Designing a minibinder against a Dehalococcoidia universal stress protein

The target is a universal stress protein from a Dehalococcoidia bacterium.

Target sequence: MYTSVLLTTDGSELARAALRHVPHVLAPGGTVTVVEVIDAPAQILAKTTSAGFEYGSGAILGVDLVEQMIAAQRSGAETELAAMRKELEALGVAKVETVILQGVPGDAIVDEAQKRKAEIVLMSTHGRSGFRRTVLGSVADHVLRHLDDIPVLLVHPRAK

Starting binder: MLKKRKFYYKGYEVILYFDEDGDIVFIEVAKVNKEELEDFTVEELKEVVDNGEYKNFEFEDLD

Co-folded model of the target and the binder:
């Protein structure tokens, strides 16, 4: 069993459903670190139309909107991580830490797992409603390619 | 305790975790020999698992 588990979440029901199985892979007294990655400004700008960025005033308005969007993402992540902490504590996990990372999800997860010396990284393989599974699949693909000595535990959805 | 079954896929060690109903809840993937790895996607691996193809592989039941 593992003493340091890094659990990534995207807020999906699949990530929540996996929580009940975490005690089966966690060593007694082990730590679960729950990670959610939010956008950096560059990610938000890439996702929104660049047509709003004209020389001068357009750049200023885009920055304020981007900051508001990041603040909203951070607030949502805080709420979700608090809920997941409560669920893990109710399941008997003695040491729960929560972290909000900012940036490109795959890189952020790899860097954090290595920094914390996580023994395993637990990942969901598709997002909310399953609509954007390709996006989450590419994050998991990235993490698998770039973690050499840390196994990846993929949450498998139940058919029913 | 979840039942576990290990097999090898494209140079990776794969461990399936089963719940009490016999459903797979986790797929654990680890690199075994970095020089012998072949590329695959998570979606490809999930299809191998979901289609039952892993049952044709040499496997080991774990504690």
């Amino acid at each position: 069993m593992y003493t340091s588990v890094l659990l990534t979440t995207d807020g999906s029901e699949l990530a929540r459903a996996a929580l009940r199985h975490v005690p089966h892979v966690l060593a007694p007294g082990g730590t679960v670190t729950v990670v959610e990655v939010i956008d950096a400004p560059a990610q938000i700008l890439a996702k929104t139309t660049s047509a709003g960025f004209e020389y001068g005033s357009g750049a200023i308005l885009g920055v304020d909107l981007v900051e508001q969007m990041i603040a909203a993402q951070r607030s949502g992540a805080e709420t979700e991580l608090a809920a997941m902490r409560k669920e893990l504590e109710a399941l008997g996990v003695a040491k729960v830490e929560t972290v909000i990372l900012q940036g490109v999800p795959g890189d952020a997860i790899v860097d954090e797992a290595q920094k914390r010396k996580a023994e395993i990284v637990l990942m969901s393989t598709h997002g909310r409603s399953g609509f954007r599974r390709t996006v989450l699949g590419s994050v998991a693909d990235h993490v698998l390619r770039h973690l050499d000595d840390i196994p990846v535990l993929l949450v498998h959805p139940r058919a029913k | 305790m979840l039942k576990k079954r290990k097999f090898y896929y494209k140079g990776y060690e794969v461990i399936l975790y089963f719940d009490e109903d016999g459903d797979i809840v986790f797929i654990e993937v680890a690199k075994v020999n970095k020089e012998e790895l072949e590329d695959f996607t998570v979606e490809e691996l999930k299809e191998v698992v979901d289609n039952g193809e892993y049952k044709n592989f040499e496997f080991e039941d774990l504690d």

All structures and binding effects described here were predicted by computation, and none was measured.

Step 1. The binder carrying Glu13→Gln and Asp23→Tyr was predicted to bind more strongly than the starting design. In a binder loop, Tyr23 replaced a salt bridge to target Arg158 with packing against the same arginine, whose flat charged group can suit an aromatic ring. Strand position 13 made no lasting contact before or after. Neither substitution was tested alone, and both were carried forward.

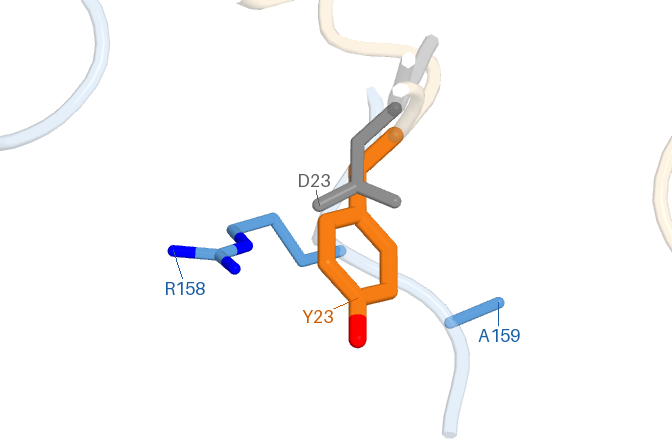
Asp23→Tyr beside target Arg158 and Ala159, with the old side chain gray, the new one orange and target residues blue. Here and below, any dashes link polar atoms that lie close in one sampled model; some don't hold up in repeat predictions, and the text doesn't count them.

Step 2. According to the prediction, the Lys46→Phe and Glu47→Arg variant bound better than the best design so far. Lys46, in the binder's helix, had no stable contact by this stage, whereas Phe46 lay against target Thr125, His126, Leu154 and Pro157, plausibly covering nonpolar surface. Position 47 stayed out of contact. Binder Asp50 also took over from Asp19 and Asp21 in pairing with target Arg158. Both substitutions were kept.

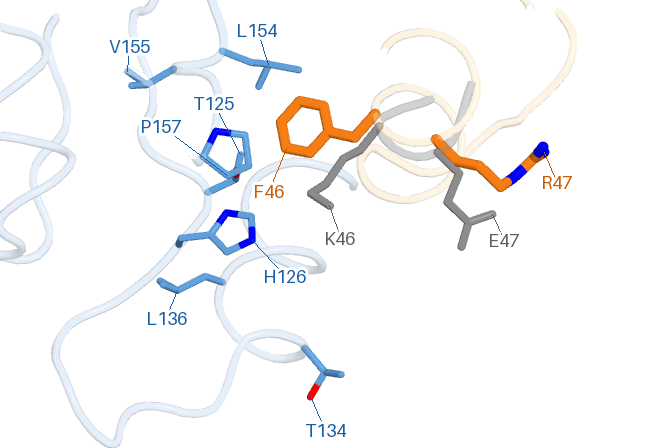
Lys46→Phe and Glu47→Arg, with target residues including Thr125, His126, Leu154 and Pro157.

Step 3. Introducing Asn33→Asp and Phe40→Leu had little effect on predicted binding. Binder loop position 33 remained off the interface, and Leu40 only grazed target Leu144, as Phe40 had, so the ring seemed dispensable. Neither substitution was kept.

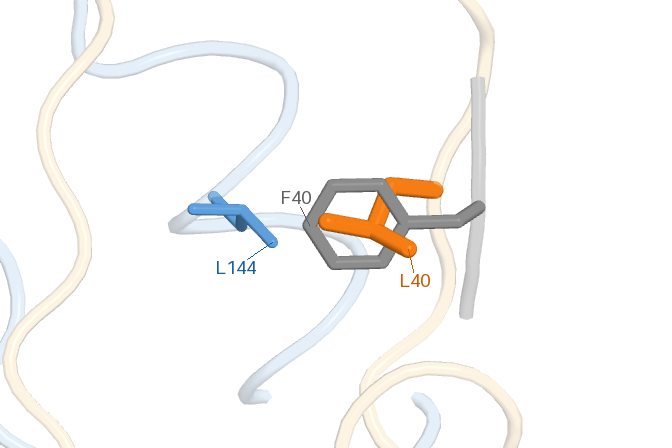
Phe40→Leu near target Leu144.

Step 4. Glu28→Phe with Phe46→His made the binder a weaker predicted partner than the best design so far. In the binder's third strand, Phe28 still met target Ile120, Pro151 and Leu153 but could not keep glutamate's hydrogen bond to target Tyr2. His46 gained hydrogen bonds to target Thr125 and His156 while leaving Leu154 and Pro157. Either loss could have mattered, and the pair was discarded.

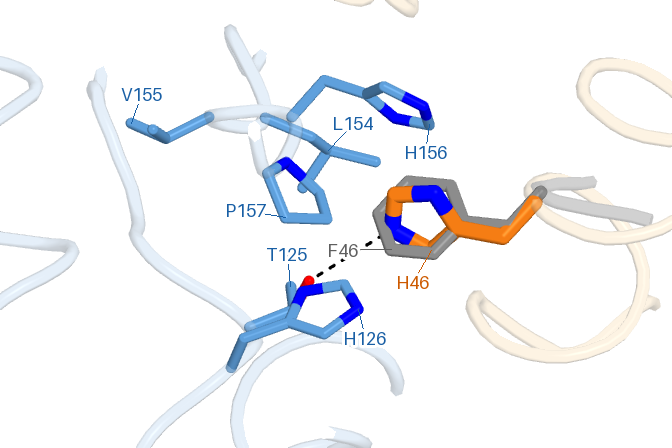
Phe46→His among target Thr125, His126, Leu154, His156 and Pro157.

Step 5. With Ala30→Lys and Leu45→Ile in place, the modelled binder roughly matched the best design so far. Strand residue Lys30 touched target Pro151 just as alanine had, and helix position 45 still only brushed target Leu154. The longer lysine found no new partner, and neither change was adopted.

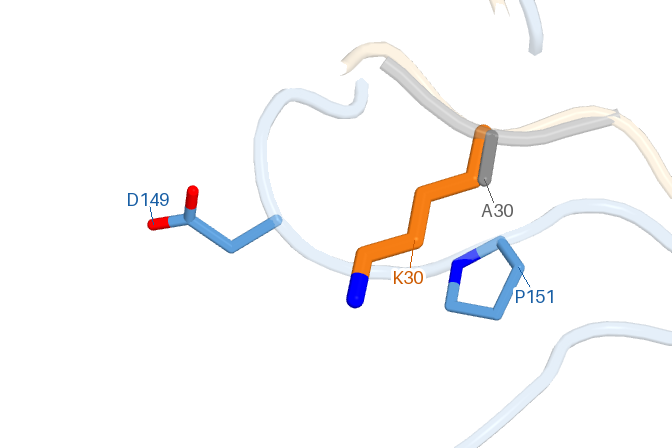
Ala30→Lys near target Asp149 and Pro151.

Step 6. The Glu36→Lys and Phe59→Val variant's predicted engagement with the target remained about steady. Neither binder loop position held a contact before or after, which probably explained why a reversed charge and a lost ring mattered so little. Both were set aside.

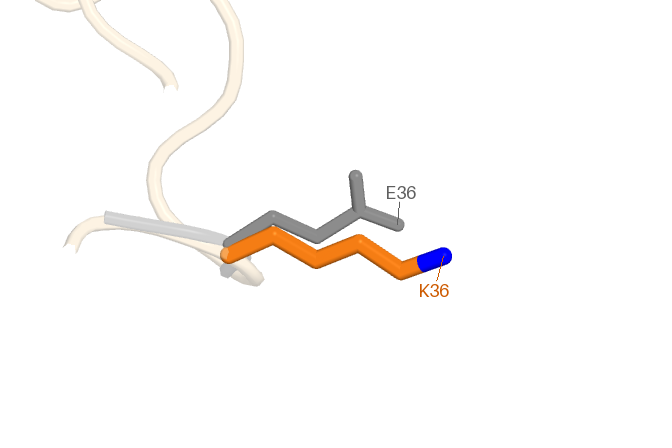
Glu36→Lys, with no target residue close enough to be drawn.

Step 7. The variant with Ala30→Lys and Val48→Phe was computed to bind about as strongly as the best design so far. Lys30 again rested on target Pro151, and helix position 48 stayed clear of the target. Binder Lys31 lost its hydrogen bonds to the backbone of target Leu144 and Leu147 without evident cost. The pair was not retained.

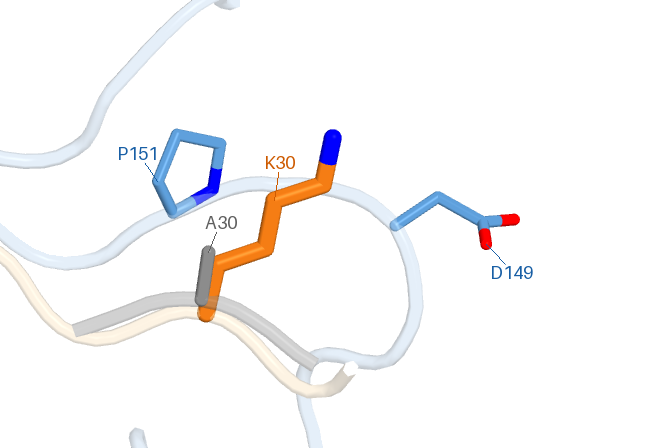
Ala30→Lys beside target Pro151 and Asp149.

Step 8. The prediction had the Ile27→Tyr and Glu28→Lys variant binding worse than the best design so far. Tyr27 preserved the binder strand's backbone hydrogen bond to target Leu154 and added packing with Leu154 and His156. Lys28 still hydrogen-bonded to target Tyr2 but left Pro151, while binder Tyr17 lost target Val25 and Leu153. These losses may have outweighed the added packing, and the variant was dropped.

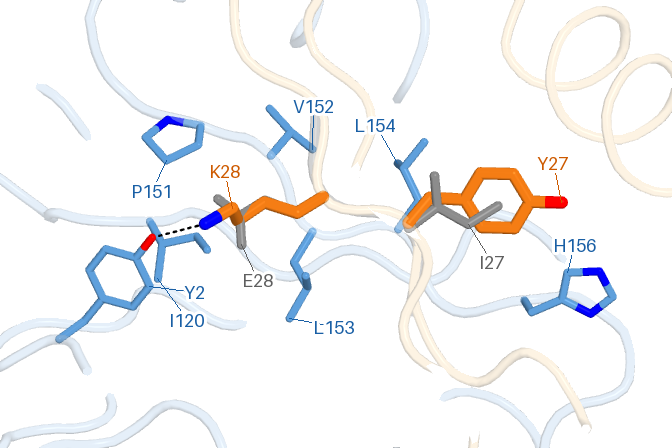
Ile27→Tyr and Glu28→Lys, with target residues including Tyr2, Pro151, Leu154 and His156.

Step 9. Introducing Phe46→Met and Asp50→Pro impaired predicted binding. Met46 kept phenylalanine's partners except target His126. Pro50 gave up both the hydrogen bond to target His156 and the salt bridge to Arg158, and proline can also distort a helix. Position 50 therefore seemed the likelier cause, though it was not isolated. Neither change was kept.

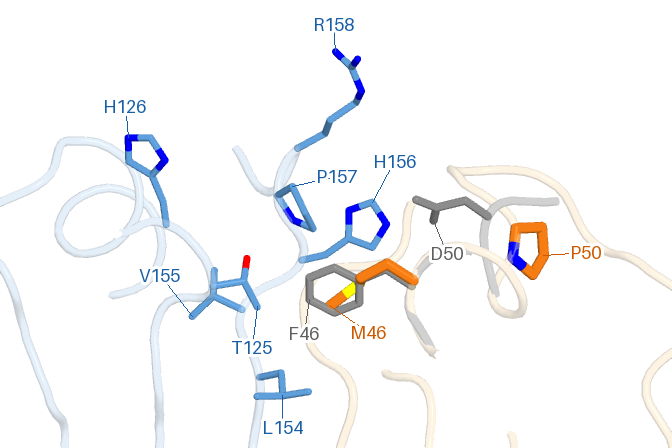
Phe46→Met and Asp50→Pro, with target residues including His126, His156 and Arg158.

Step 10. Leu2→Val with Val29→Lys rendered the modelled binder far weaker than the best design so far. Val2, near the binder's amino terminus, still touched target His24. Lys29 kept the strand's backbone bond to target Val152 and its contact with Leu144, so the contacts explained little. Placing a long, charged side chain against that leucine may have been costly. The pair was discarded.

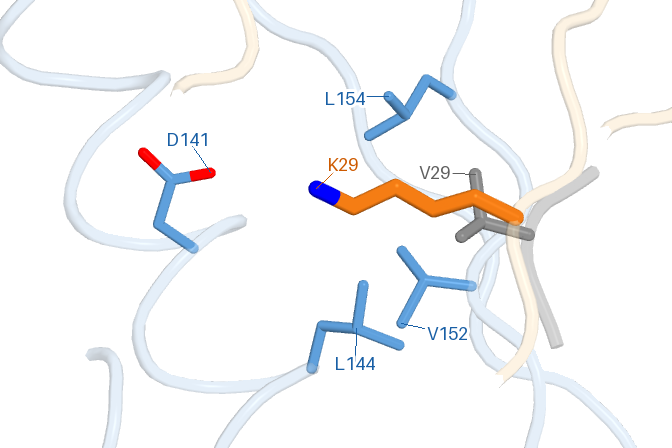
Val29→Lys near target Asp141, Leu144, Val152 and Leu154.

Step 11. With Ile24→Leu and Phe46→Leu, the binder was predicted to be about level with the best design so far. Loop residue Leu24 met target His156 as isoleucine had. Leu46 retained only target Pro157, suggesting that the ring's full reach was not essential. Neither was carried forward.

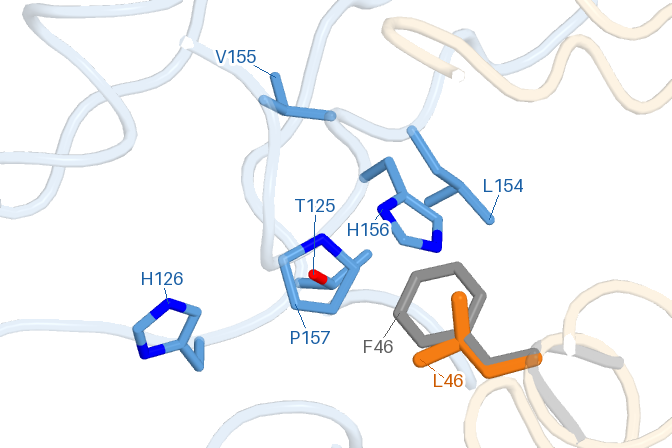
Phe46→Leu near target Thr125, His126, Leu154 and Pro157.

Step 12. The Tyr17→Phe and Phe26→Tyr variant's computed hold on the target changed little. In the binder's second strand, Phe17 kept target Val25 and Leu153. Tyr26 stayed among target His21, Val25, Leu122, Leu153 and Val155, adding hydrogen bonds to the backbone of Ala18 and Val22. Those bonds may only have repaid the cost of taking a hydroxyl out of water. The pair was set aside.

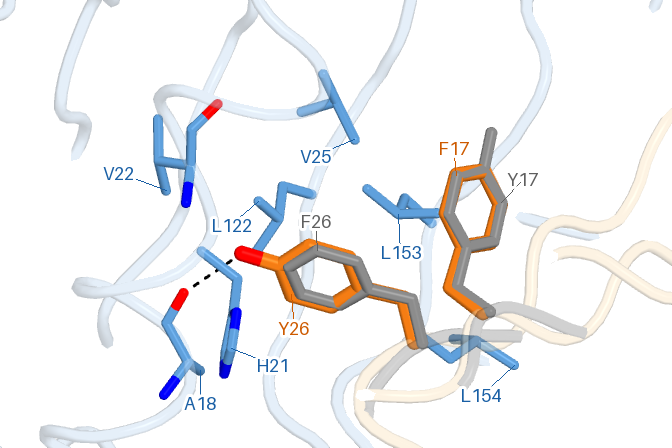
Tyr17→Phe and Phe26→Tyr, with target residues including Ala18, Val22, Val25 and Leu153.

Step 13. The variant bearing Lys34→Asn and Phe46→Leu was expected to bind about as strongly as the best design so far. Binder loop residue Asn34 lost lysine's contact with target Asp148 and its salt bridge to Asp149, which thus seemed to contribute little. Leu46, touching target Thr125 and Pro157, was again tolerated. Neither was adopted.

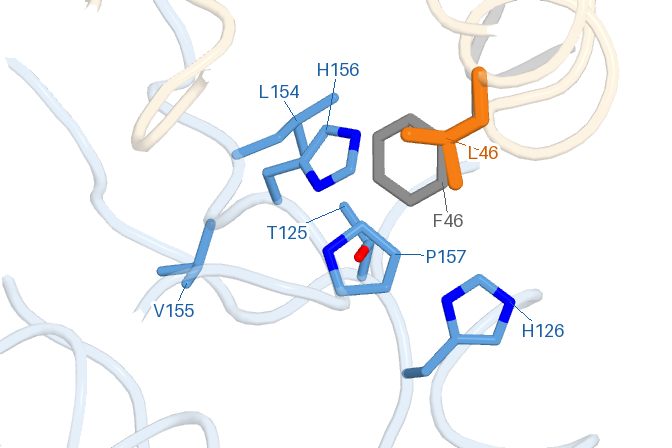
Phe46→Leu beside target residues including Thr125 and Pro157.

Step 14. By the prediction, the Tyr17→Phe and Phe40→Tyr variant bound far worse than the best design so far. Phe17 kept target Leu153 but lost Val25, and Tyr40 no longer grazed target Leu144. Nearby, binder Thr41 lost target Asp141, and binder Val42 lost target Thr125 and Ala140. Since Phe17 had been tolerated in step 12, the new hydroxyl at 40 may have displaced the loop and the start of the helix. The variant was dropped.

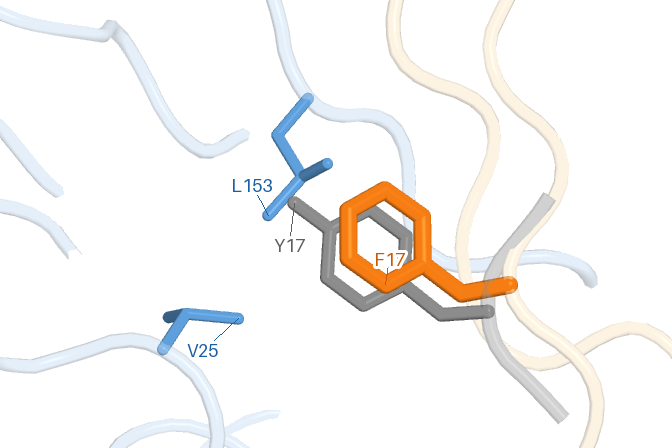
Tyr17→Phe near target Val25 and Leu153.

Step 15. Introducing Val29→Leu and Lys31→Asn weakened predicted binding. Leu29 kept valine's contacts and also reached target Leu154. Binder loop residue Lys31 had hydrogen-bonded to the backbone of target Leu144, Arg145 and Leu147, at the end of a helix, and formed a salt bridge with Asp148. The shorter, neutral Asn31 merely brushed Asp148, a plausible source of the decline. Both were discarded.

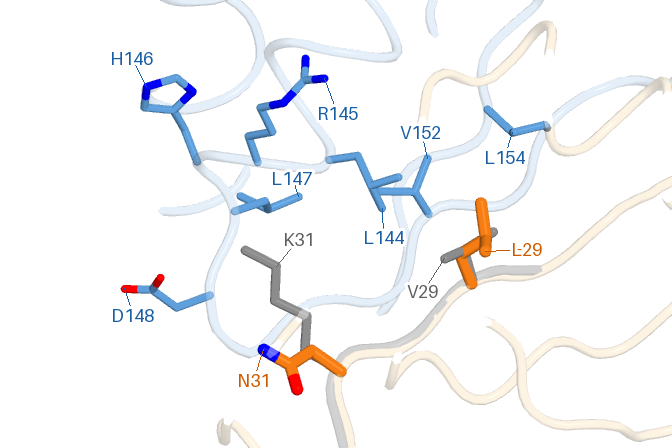
Val29→Leu and Lys31→Asn, with target residues including Leu144, Arg145, Leu147 and Asp148.

Step 16. Val29→Leu with Phe40→Ile left the modelled binder about as potent as the best design so far. Leu29 again met target Leu144 and Leu154, while Ile40 lightly touched target Asp141. Tolerance of leucine here pointed to Lys31→Asn as the main liability in step 15. Neither change was kept.

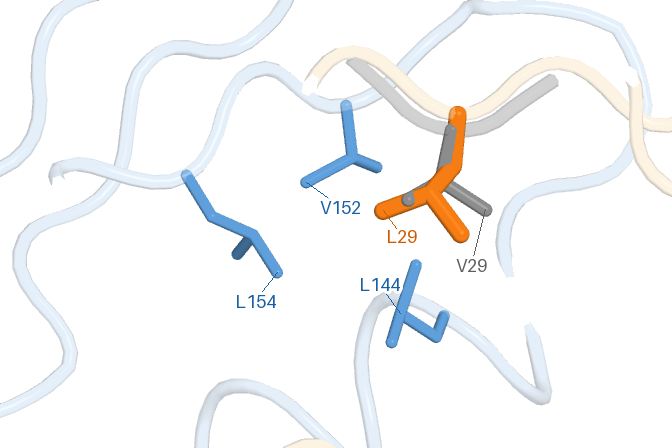
Val29→Leu beside target Leu144, Val152 and Leu154.

Step 17. With Glu28→Asp and Asp50→Asn in place, the binder was predicted to underperform the best design so far. Asp28 kept the bond to target Tyr2 but, one carbon shorter, lost Ile120 and Pro151. Asn50 kept the bond to target His156 but, being neutral, lost the salt bridge to Arg158. Either could have been responsible, and both were dropped.

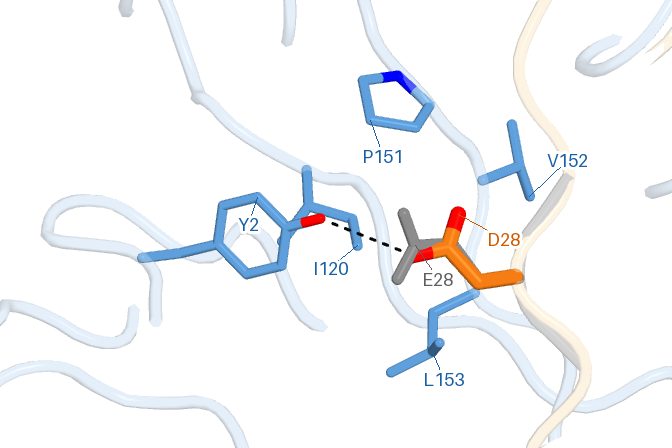
Glu28→Asp near target Tyr2, Ile120, Pro151 and Leu153.

Step 18. The Val29→Phe and Asp39→Tyr variant's predicted engagement with the target fell sharply. Phe29 touched the same target residues as the tolerated leucine, and binder loop residue Tyr39 leaned on target Arg145, which aspartate had only skimmed. Binder Thr41 lost target Asp141. The contacts did not explain so large a fall, though a ring at 29 may have crowded the interface. The pair was discarded.

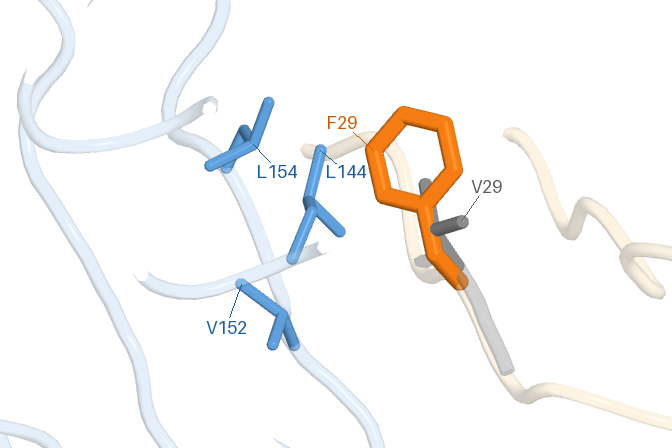
Val29→Phe beside target Leu144, Val152 and Leu154.

Step 19. The variant with Val25→Arg and Phe46→Trp was computed to bind less strongly than the best design so far. Binder strand residue Arg25 kept its backbone bond to target His156 and its contact with His21, but lost Ala159. Trp46 shifted from target Thr125 and His126 toward Val155 and His156. Binder Tyr17 lost target Val25 and Leu153, and binder Phe26 lost target Leu122, suggesting that the added bulk disturbed neighboring packing. Neither was kept.

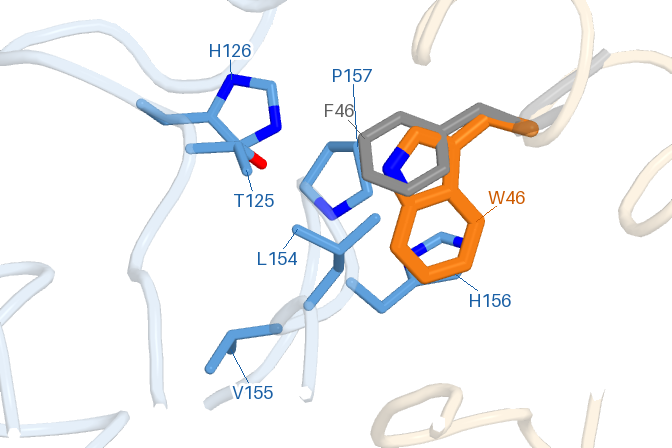
Phe46→Trp among target Thr125, His126 and Leu154 through Pro157.

The best design overall came from step 2. It carried Glu13→Gln, Asp23→Tyr, Lys46→Phe and Glu47→Arg, and was predicted to bind better than the starting design, with a confidently modelled interface.

Final binder: MLKKRKFYYKGYQVILYFDEDGYIVFIEVAKVNKEELEDFTVEELFRVVDNGEYKNFEFEDLD

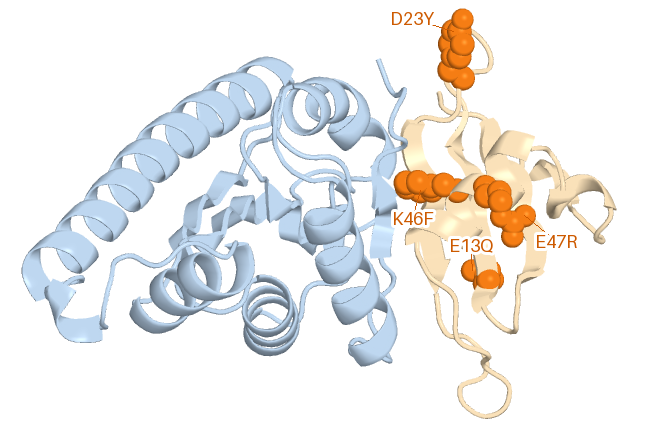
The final complex, with the target pale blue, the binder pale orange and the side chains that differ from the start as orange spheres.

For this target, the predictions favored a binder strand whose residues 25, 27 and 29 paired through their backbone with target His156, Leu154 and Val152. They supported aromatic rings at binder positions 17 and 26 against target Val25 and Leu153, and valine or leucine at 29 against target Leu144. In the binder's helix, Val42 met target Ala140 and Leu154, and phenylalanine or leucine suited position 46, beside target Pro157.

The favored polar residues were binder Glu28, spanning target Ile120 and Pro151 while bonding to Tyr2; binder Lys31, at the target helix end and Asp148; and binder Asp50, engaging target His156 and Arg158.

Because substitutions came in pairs, individual blame remained an inference. The predictions most strongly discouraged variants with lysine or phenylalanine at binder position 29 or tyrosine at 40. They also disfavored those that replaced Glu28, Lys31 or Asp50, or that combined arginine at 25 with tryptophan at 46.